# Mutating a minibinder against a Rhodococcus DUF1877 family protein

The target was a DUF1877 family protein from Rhodococcus.

Target sequence: MEETGRSEFSCDTDKAWDPILCTLSSMGYERVSENWPAYGVILGDEDLNTDTDDQLVTYLAPDRVAEVSSYLAEVTESEFGVRYDAMPLDDRNPEYGSDERGYAWGWLQEVADFFQRAARERRHVVFTVRF

Starting binder sequence: MLSKIERLALKARDAIRAGVKVRQEIGAFRAGKKAIKKSLPEIRRLASEDPESLLDYLEEIVEAER

Folding the sequences together gives this model.
């Protein structure tokens, strides 16, 4: 959640996008068809910012947004927890210790609600990360 | 073999673990891919300087095309 409140058509993930992706994906960051729709939750289909290496701007078309939305609606807290516990240790962020699972699950609920709204209105989804 | 998307996302994860400030956001727009790409310089500027204005800007582009 953004520090001043939540926009209906934007969603902050804080740092949770990484553990969310690693938990949902059986193949880490790989964007192969076998890892769809897991990778689509964060990484999208296409990078729109090909000019620089300091910012990622990825894109999902509405039909793909709908697939991701349906996928997220089926993920239960129990299943998420099992998959998180199976995650390779190198994919866990030691800074969070035992709190990372709950942190990631909490933000995933915001992300799932966001994708449902976006799919309902047939919107295009863009993920940005800058460092 | 990792694509650019995967490589940059992993670099962002490494930056987070090193304590570097990383900004991330997901947005849902009525504007399609072509309009977003055409406006990418302004999108990048707003994403950095004034993220709340980004959504309004993209909604304006869609309306102007009608």
């Amino acid at each position: 959640m953004e520090e001043t409140g939540r926009s209906e058509f934007s969603c902050d993930t804080d740092k949770a996008w990484d553990p969310i992706l690693c938990t949902l994906s059986s193949m880490g960051y790989e964007r192969v068809s076998e890892n769809w729709p897991a990778y689509g939750v964060i990484l999208g289909d296409e990078d729109l910012n090909t000019d620089t290496d300091d910012q990622l701007v990825t894109y999902l078309a509405p039909d793909r947004v709908a697939e991701v939305s349906s996928y997220l609606a089926e993920v239960t807290e129990s299943e998420f927890g099992v998959r998180y516990d199976a995650m390779p240790l190198d994919d866990r962020n030691p800074e969070y210790g035992s709190d990372e699972r709950g942190y990631a699950w909490g933000w995933l609920q915001e992300v799932a609600d966001f994708f449902q709204r976006a799919a309902r209105e047939r919107r295009h989804v863009v993920f940005t990360v800058r460092f | 073999m990792l694509s650019k998307i995967e490589r940059l996302a992993l670099k962002a994860r490494d930056a987070i673990r090193a304590g570097v400030k990383v900004r991330q956001e997901i947005g849902a727009f009525r504007a399609g891919k072509k309009a977003i790409k055409k406006s990418l310089p302004e999108i990048r500027r707003l994403a950095s300087e004034d993220p709340e204005s980004l959504l309004d800007y993209l909604e304006e582009i869609v309306e102007a095309e009608r």

All structures and changes in binding described here came from computation, not from experiment.

## Trial 1: S48E

S48E scored level with the starting design, which remained the running best. In the binder's second helix, serine only grazed the target's R130, and so did glutamate. The opposite charges suggested a salt bridge, but none formed.

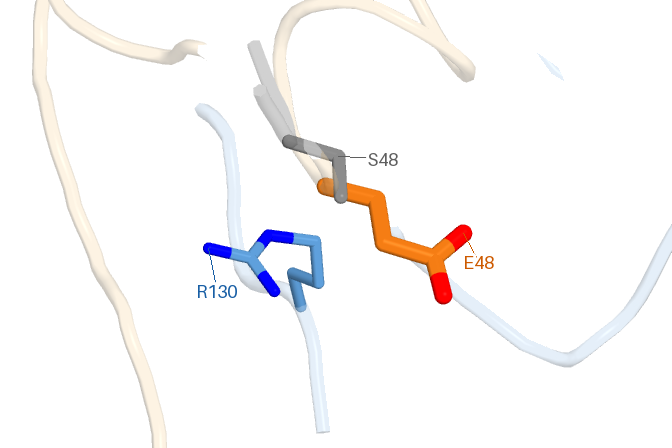
S48E near the target's R130, with the old side chain in gray, the new one in orange and target residues in blue. The close-ups each come from a single predicted structure, whose polar contacts are dashed; a bond that most other predictions lack is treated as absent in the text.

## Trial 2: K37M

Predicted affinity held steady with K37M, which was not kept. Lysine and methionine both rested against the target's L48 from the second helix, suggesting that either long side chain could cover this leucine.

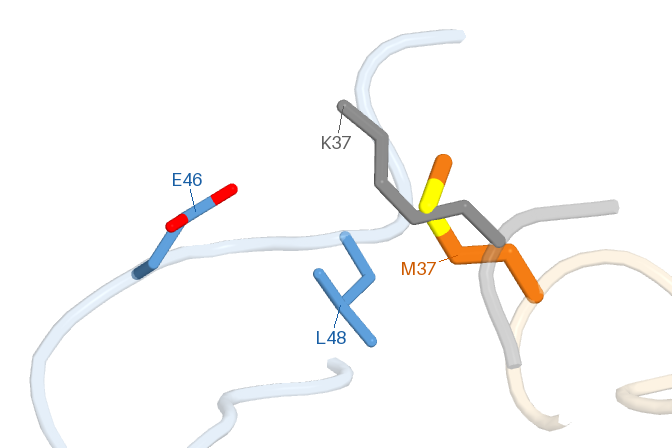
K37M with the target's E46 and L48.

## Trial 3: A15Y

A15Y came out even in the prediction and was set aside. Alanine at this first-helix position had no lasting target contact, whereas tyrosine reached the target's F131. The added aromatic contact brought no net benefit.

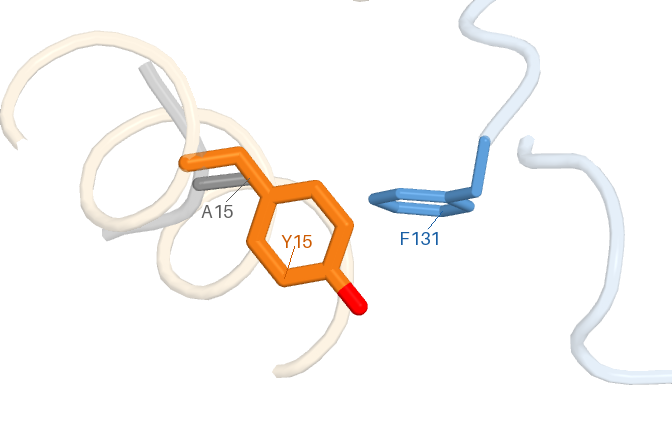
A15Y beside the target's F131.

## Trial 4: I16Q/G27Y/S39F

I16Q/G27Y/S39F scored above the starting design and became the running best. In the first helix, glutamine preserved isoleucine's contacts with the target's K15 and W17, adding hydrogen bonds to the K15 backbone and to W17. On the binder's strand, tyrosine retained glycine's backbone pairing with the target's V126 and also leaned on S10. Position 39, in the second helix, had no stable target contact before or after. The new contacts were plausible contributors, but this trial could not separate the mutations.

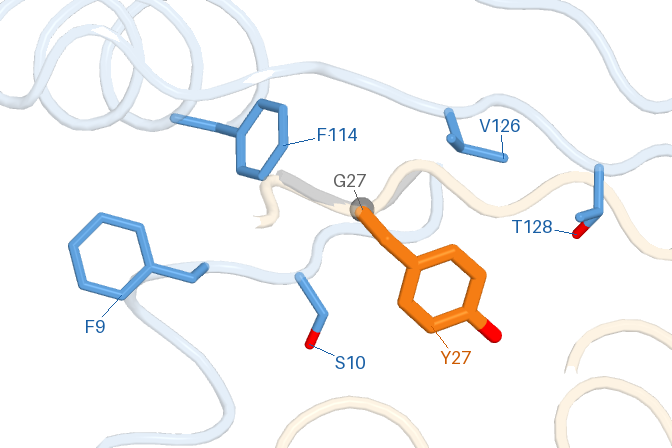
G27Y among the target's F9, S10, F114, V126 and T128.

## Trial 5: A9M/I26V/R44N

A9M/I26V/R44N tied with the running best by the score and was dropped. In the first helix, alanine had touched the target's Y29, while methionine also reached W17, L43, L56 and V129. On the strand, valine preserved isoleucine's contacts with the target's F114 and F127. In the second helix, asparagine lost arginine's salt bridge to the target's D54 and hydrogen bond to Q55. Gains and losses may have cancelled.

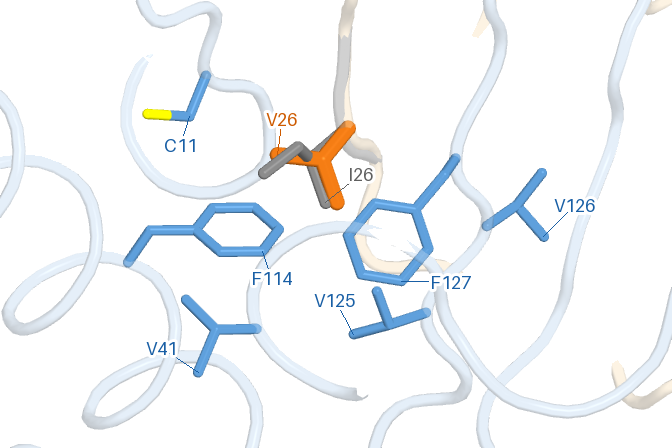
I26V with the target's C11, F114, F127 and neighbouring residues.

## Trial 6: A31P

Predicted affinity rose with A31P, which joined the running best. In the loop after the binder's strand, alanine had only brushed the target's H124. Proline settled against it, as did the binder's nearby F29. Because proline restricts the backbone, it may have steadied the end of the strand.

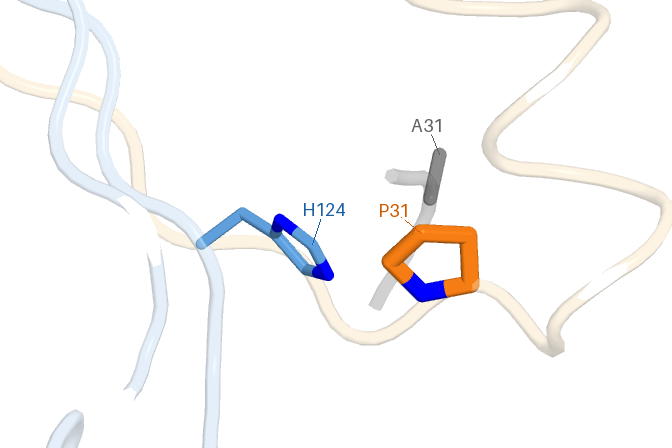
A31P beside the target's H124.

## Trial 7: Q16I

The reversion Q16I was expected to be a weaker binder, so glutamine stayed. Isoleucine still touched the target's K15 and W17 but could not hydrogen-bond to either, and the binder's V22 lost contact with the target's W17 and F131. This single mutation supported a role for glutamine's amide in the gain of trial 4.

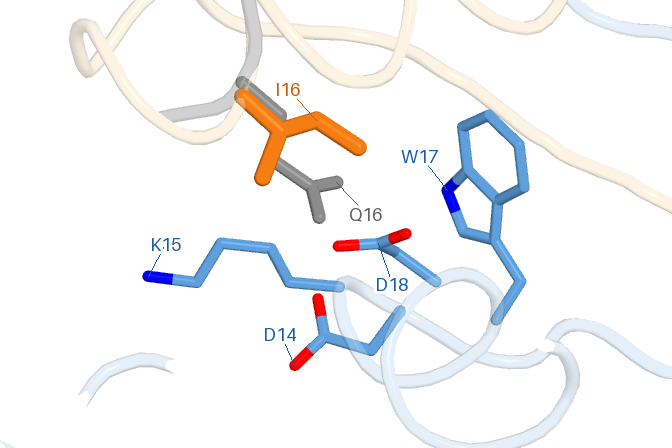
Q16I with the target's D14, K15, W17 and D18.

## Trial 8: E25K

E25K came out behind in the prediction and was discarded. The strand's backbone pairing with the target's T128 survived, but glutamate's contact with the target's D12 disappeared. Charge alone did not explain this, since an aspartate would ordinarily welcome lysine.

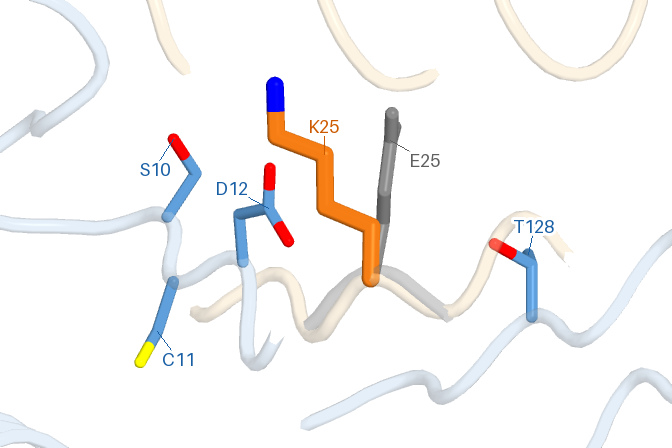
E25K with the target's S10, C11, D12 and T128.

## Trial 9: L54G

L54G was inferior by the score, and leucine was retained. It had rested on the target's V57 from the third helix, while glycine made no lasting contact. The mutation probably cost hydrophobic burial and may also have loosened the helix.

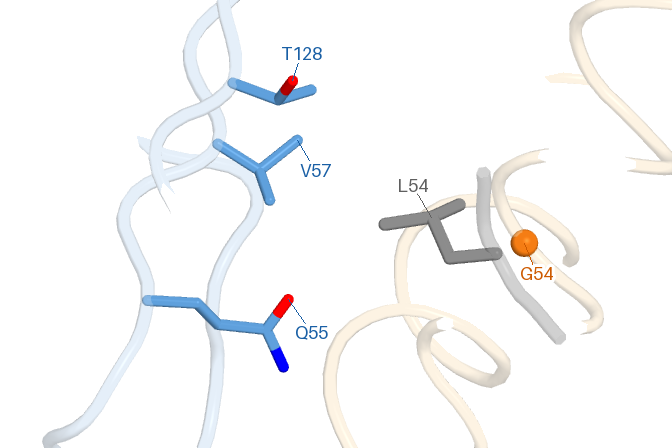
L54G near the target's Q55, V57 and T128.

## Trial 10: Q24R/A28M/I43L

Predicted affinity fell sharply with Q24R/A28M/I43L, leaving the running best unchanged. On the strand, arginine lost glutamine's hydrogen bonds with the target's T13 and reached I42 and F127, bringing a charge into hydrophobic surroundings. Methionine at 28 added contacts with the target's R117 and A118 but lacked alanine's backbone hydrogen bond to R123. In the second helix, leucine touched the target's L48 as isoleucine had. Either strand mutation could have been costly, but neither was isolated.

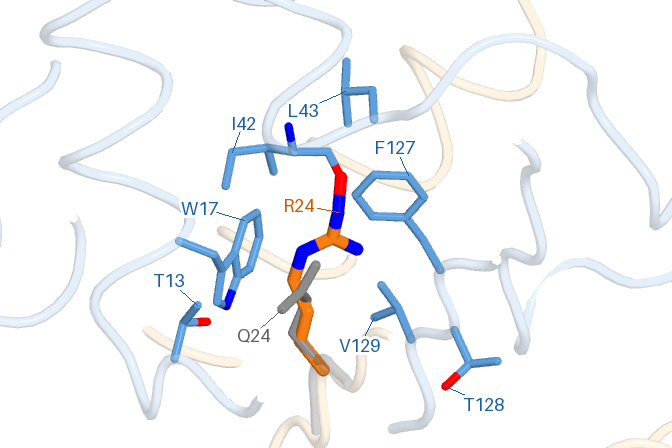
Q24R among the target's T13, W17, I42, F127, V129 and nearby residues.

## Trial 11: L8D

L8D scored below the running best and was rejected. From the first helix, leucine had touched the target's D53, L56 and F131, whereas aspartate touched only D53. Trading hydrophobic contact for an acid beside another acid was the likely cost.

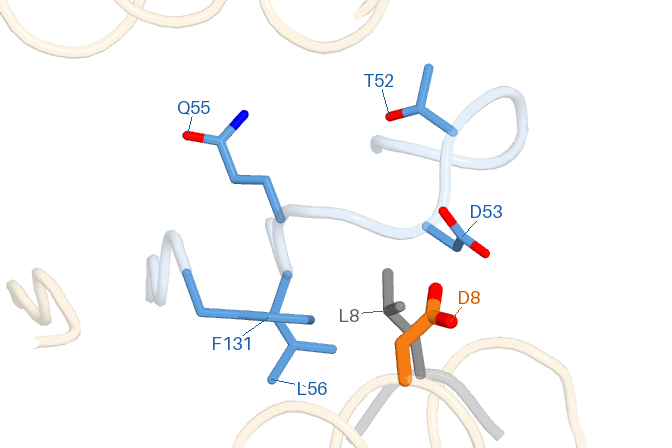
L8D near the target's D53, L56 and F131.

## Trial 12: F29L

F29L left predicted affinity about the same and was not adopted. At the end of the strand, leucine matched phenylalanine's backbone pairing with the target's H124 and its contacts with H124 and V126. Aromaticity appeared unnecessary here.

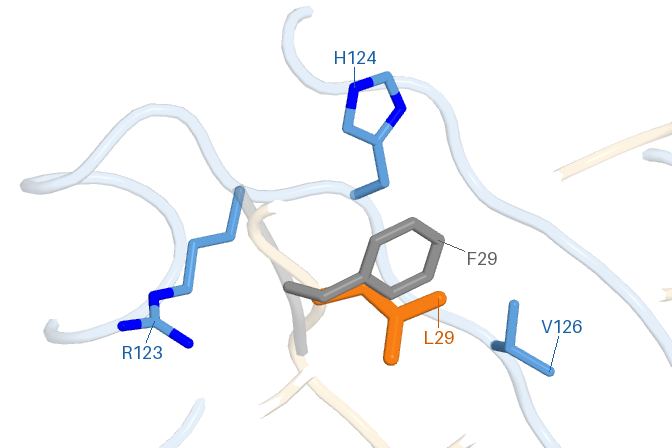
F29L with the target's R123, H124 and V126.

## Trial 13: E25M/Y27D/L54E

E25M/Y27D/L54E was expected to be a weaker binder and went no further. On the strand, methionine preserved glutamate's contact with the target's D12, and aspartate replaced tyrosine's packing against the target's S10 with a hydrogen bond. Glutamate at 54 lost the target's V57, as glycine had. That shared loss was one possible cause, though the strand mutations may have contributed.

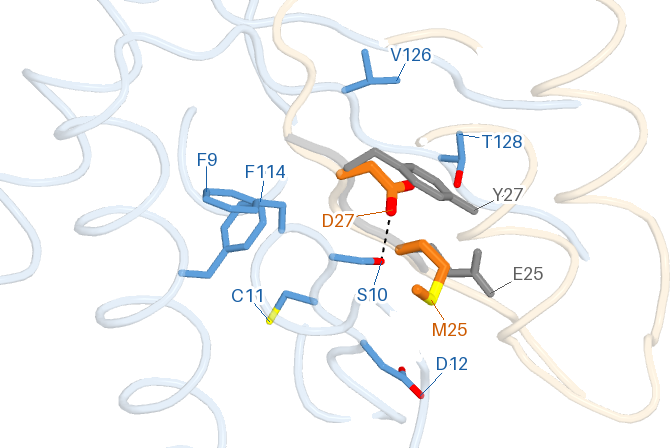
Y27D and E25M with the target's S10, D12, V126, T128 and their neighbours.

## Trial 14: R44K

R44K was superior by the score and was carried forward. In this design, arginine had touched the target's L48 and formed a salt bridge with E46, while lysine kept only the L48 contact. Elsewhere, the binder's P31 met the target's R122 and R123, and the binder's A35 met H124. The local contacts did not explain the gain, which may have reflected a shift in how the second helix sat.

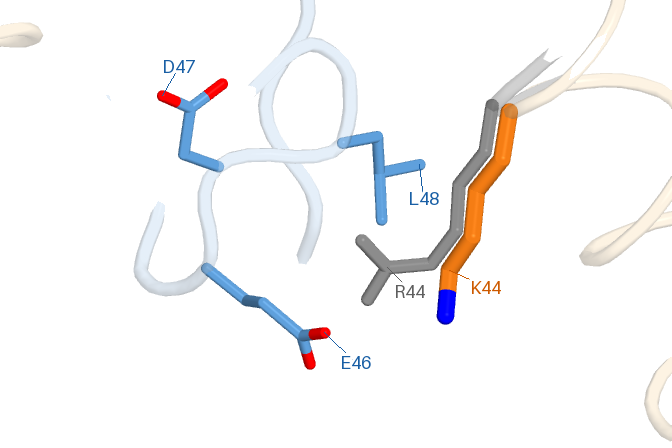
R44K with the target's E46, D47 and L48.

## Trial 15: R7K

R7K came out far behind in the prediction, so arginine stayed. From the first helix it had formed a salt bridge with the target's D53, whereas lysine found no stable partner. Arginine's longer reach and broader charged group probably suited this aspartate better.

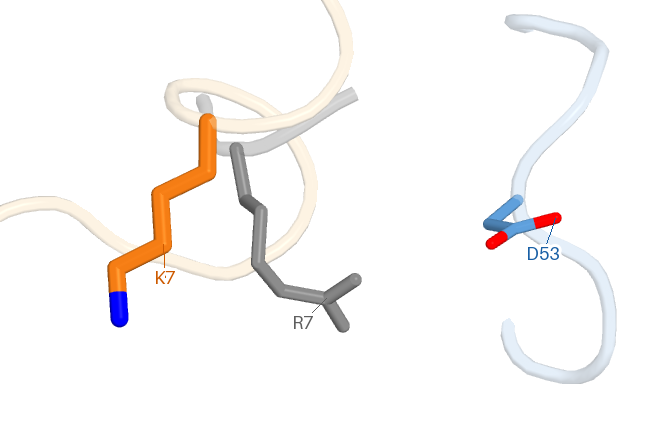
R7K near the target's D53.

## Trial 16: K4R/I26G/R30D

K4R/I26G/R30D scored far below the running best and was discarded. In the first helix, arginine kept lysine's salt bridge to the target's D47 and added another to D53. In the loop, aspartate at 30 removed a like-charge pairing with the target's R123. Glycine at 26 preserved backbone pairing with the target's C11 but lost F114 and F127. Emptying that hydrophobic site seemed the likeliest cause, although it was not tested alone.

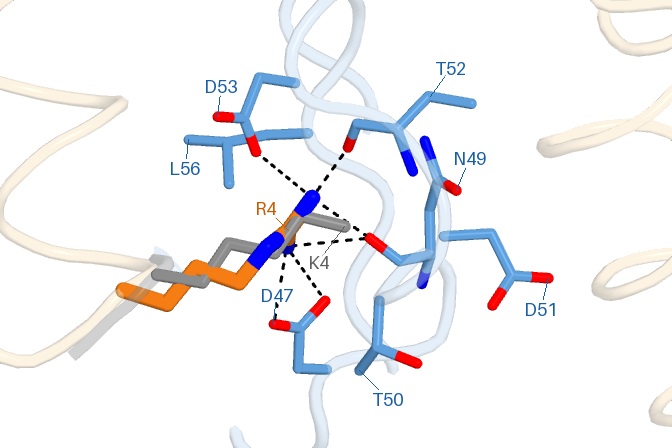
K4R with the target's D47, N49, T50, T52, D53 and nearby residues.

## Trial 17: I36P/L40Y/E63S

Predicted affinity fell steeply with I36P/L40Y/E63S, and none of these mutations was kept. In the second helix, proline lost isoleucine's faint contact with the target's H124. Tyrosine at 40 retained leucine's contact with the target's Y59, reached L48 and hydrogen-bonded to E46. In the third helix, serine lost glutamate's hydrogen bond to the target's S7. Proline may have distorted its helix, but the blame could not be assigned.

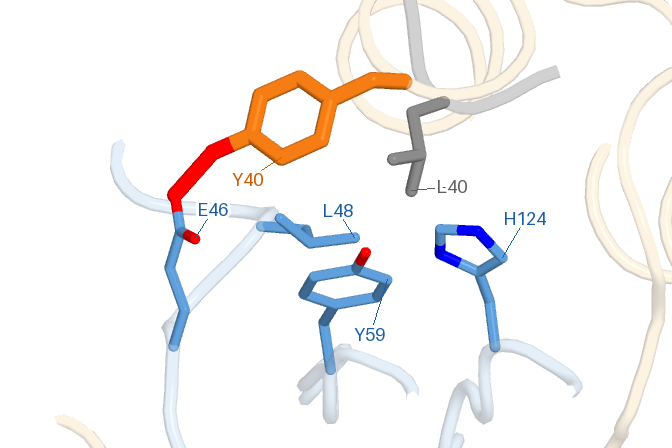
L40Y with the target's E46, L48, Y59 and H124.

## Trial 18: A28I

A28I was far inferior by the score, and alanine remained. Isoleucine kept the contacts with the target's F9, F114 and R123 and added A118, but the backbone hydrogen bond to R123 disappeared, as it had with methionine. Larger side chains probably crowded this site and displaced the strand.

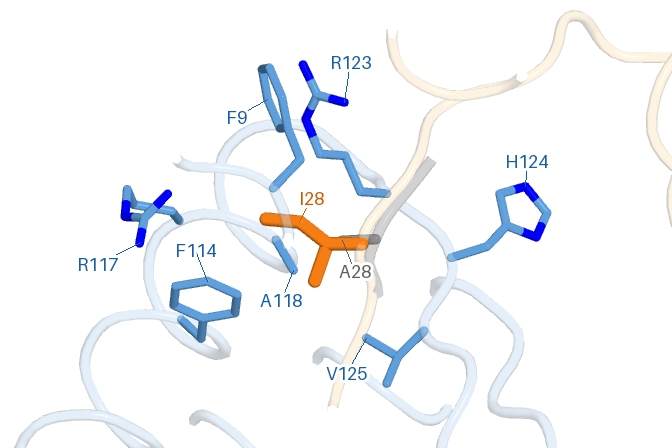
A28I among the target's F9, F114, A118, R123 and neighbouring residues.

## Trial 19: Q16K

Q16K was expected to be a much weaker binder and was rejected. Lysine kept the hydrogen bond to the target's K15 backbone and gained a salt bridge with D18, but lost the hydrogen bond to W17. Isoleucine had lacked that bond too, suggesting that it mattered, though this did not explain lysine's larger penalty.

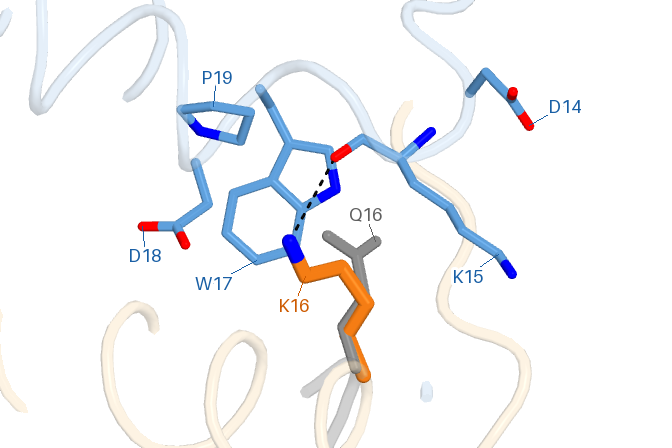
Q16K with the target's K15, W17, D18 and adjacent residues.

## The final design

The overall best came from trial 14 and carried I16Q/G27Y/S39F/A31P/R44K. It scored far above the starting design, and its interface was modelled with confidence.

Final binder sequence: MLSKIERLALKARDAQRAGVKVRQEIYAFRPGKKAIKKFLPEIKRLASEDPESLLDYLEEIVEAER

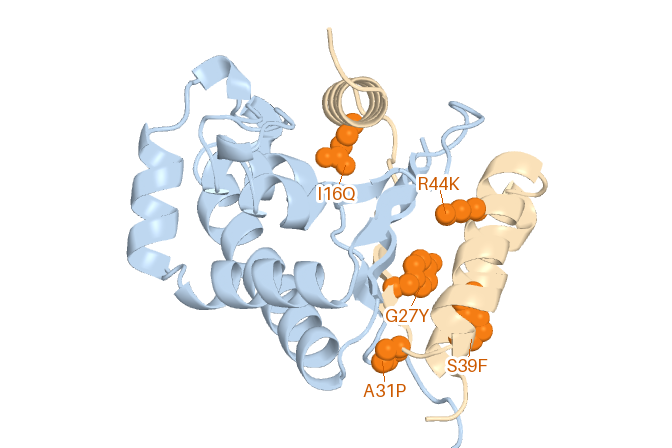
The final complex, with the target in pale blue, the binder in pale orange and side chains differing from the start as orange spheres.

## What this target wants from a binder

The predictions favored a binder strand, spanning positions 23 to 29, that paired with the target's backbone on both sides. Along it, they favored alanine at 28 and appeared to need a hydrophobic residue at 26 against the target's F114 and F127. Phenylalanine and leucine served equally at 29, and proline was preferred in the loop at 31. The binder's Q24 and Y27 were retained, though neither was tested alone.

On the binder's first helix, the predictions favored arginine at 7 for the target's D53, leucine at 8 against the target's L56, and glutamine at 16 for the target's K15 and W17. On the other helices, they preferred lysine to arginine at 44 and leucine at 54 against the target's V57.

The predictions argued against bulk at binder position 28, an acid at 8, glycine at 54, and lysine at 7, 16 or 25. Extra contacts or salt bridges were no guarantee of higher predicted affinity, especially when an existing hydrogen bond was lost.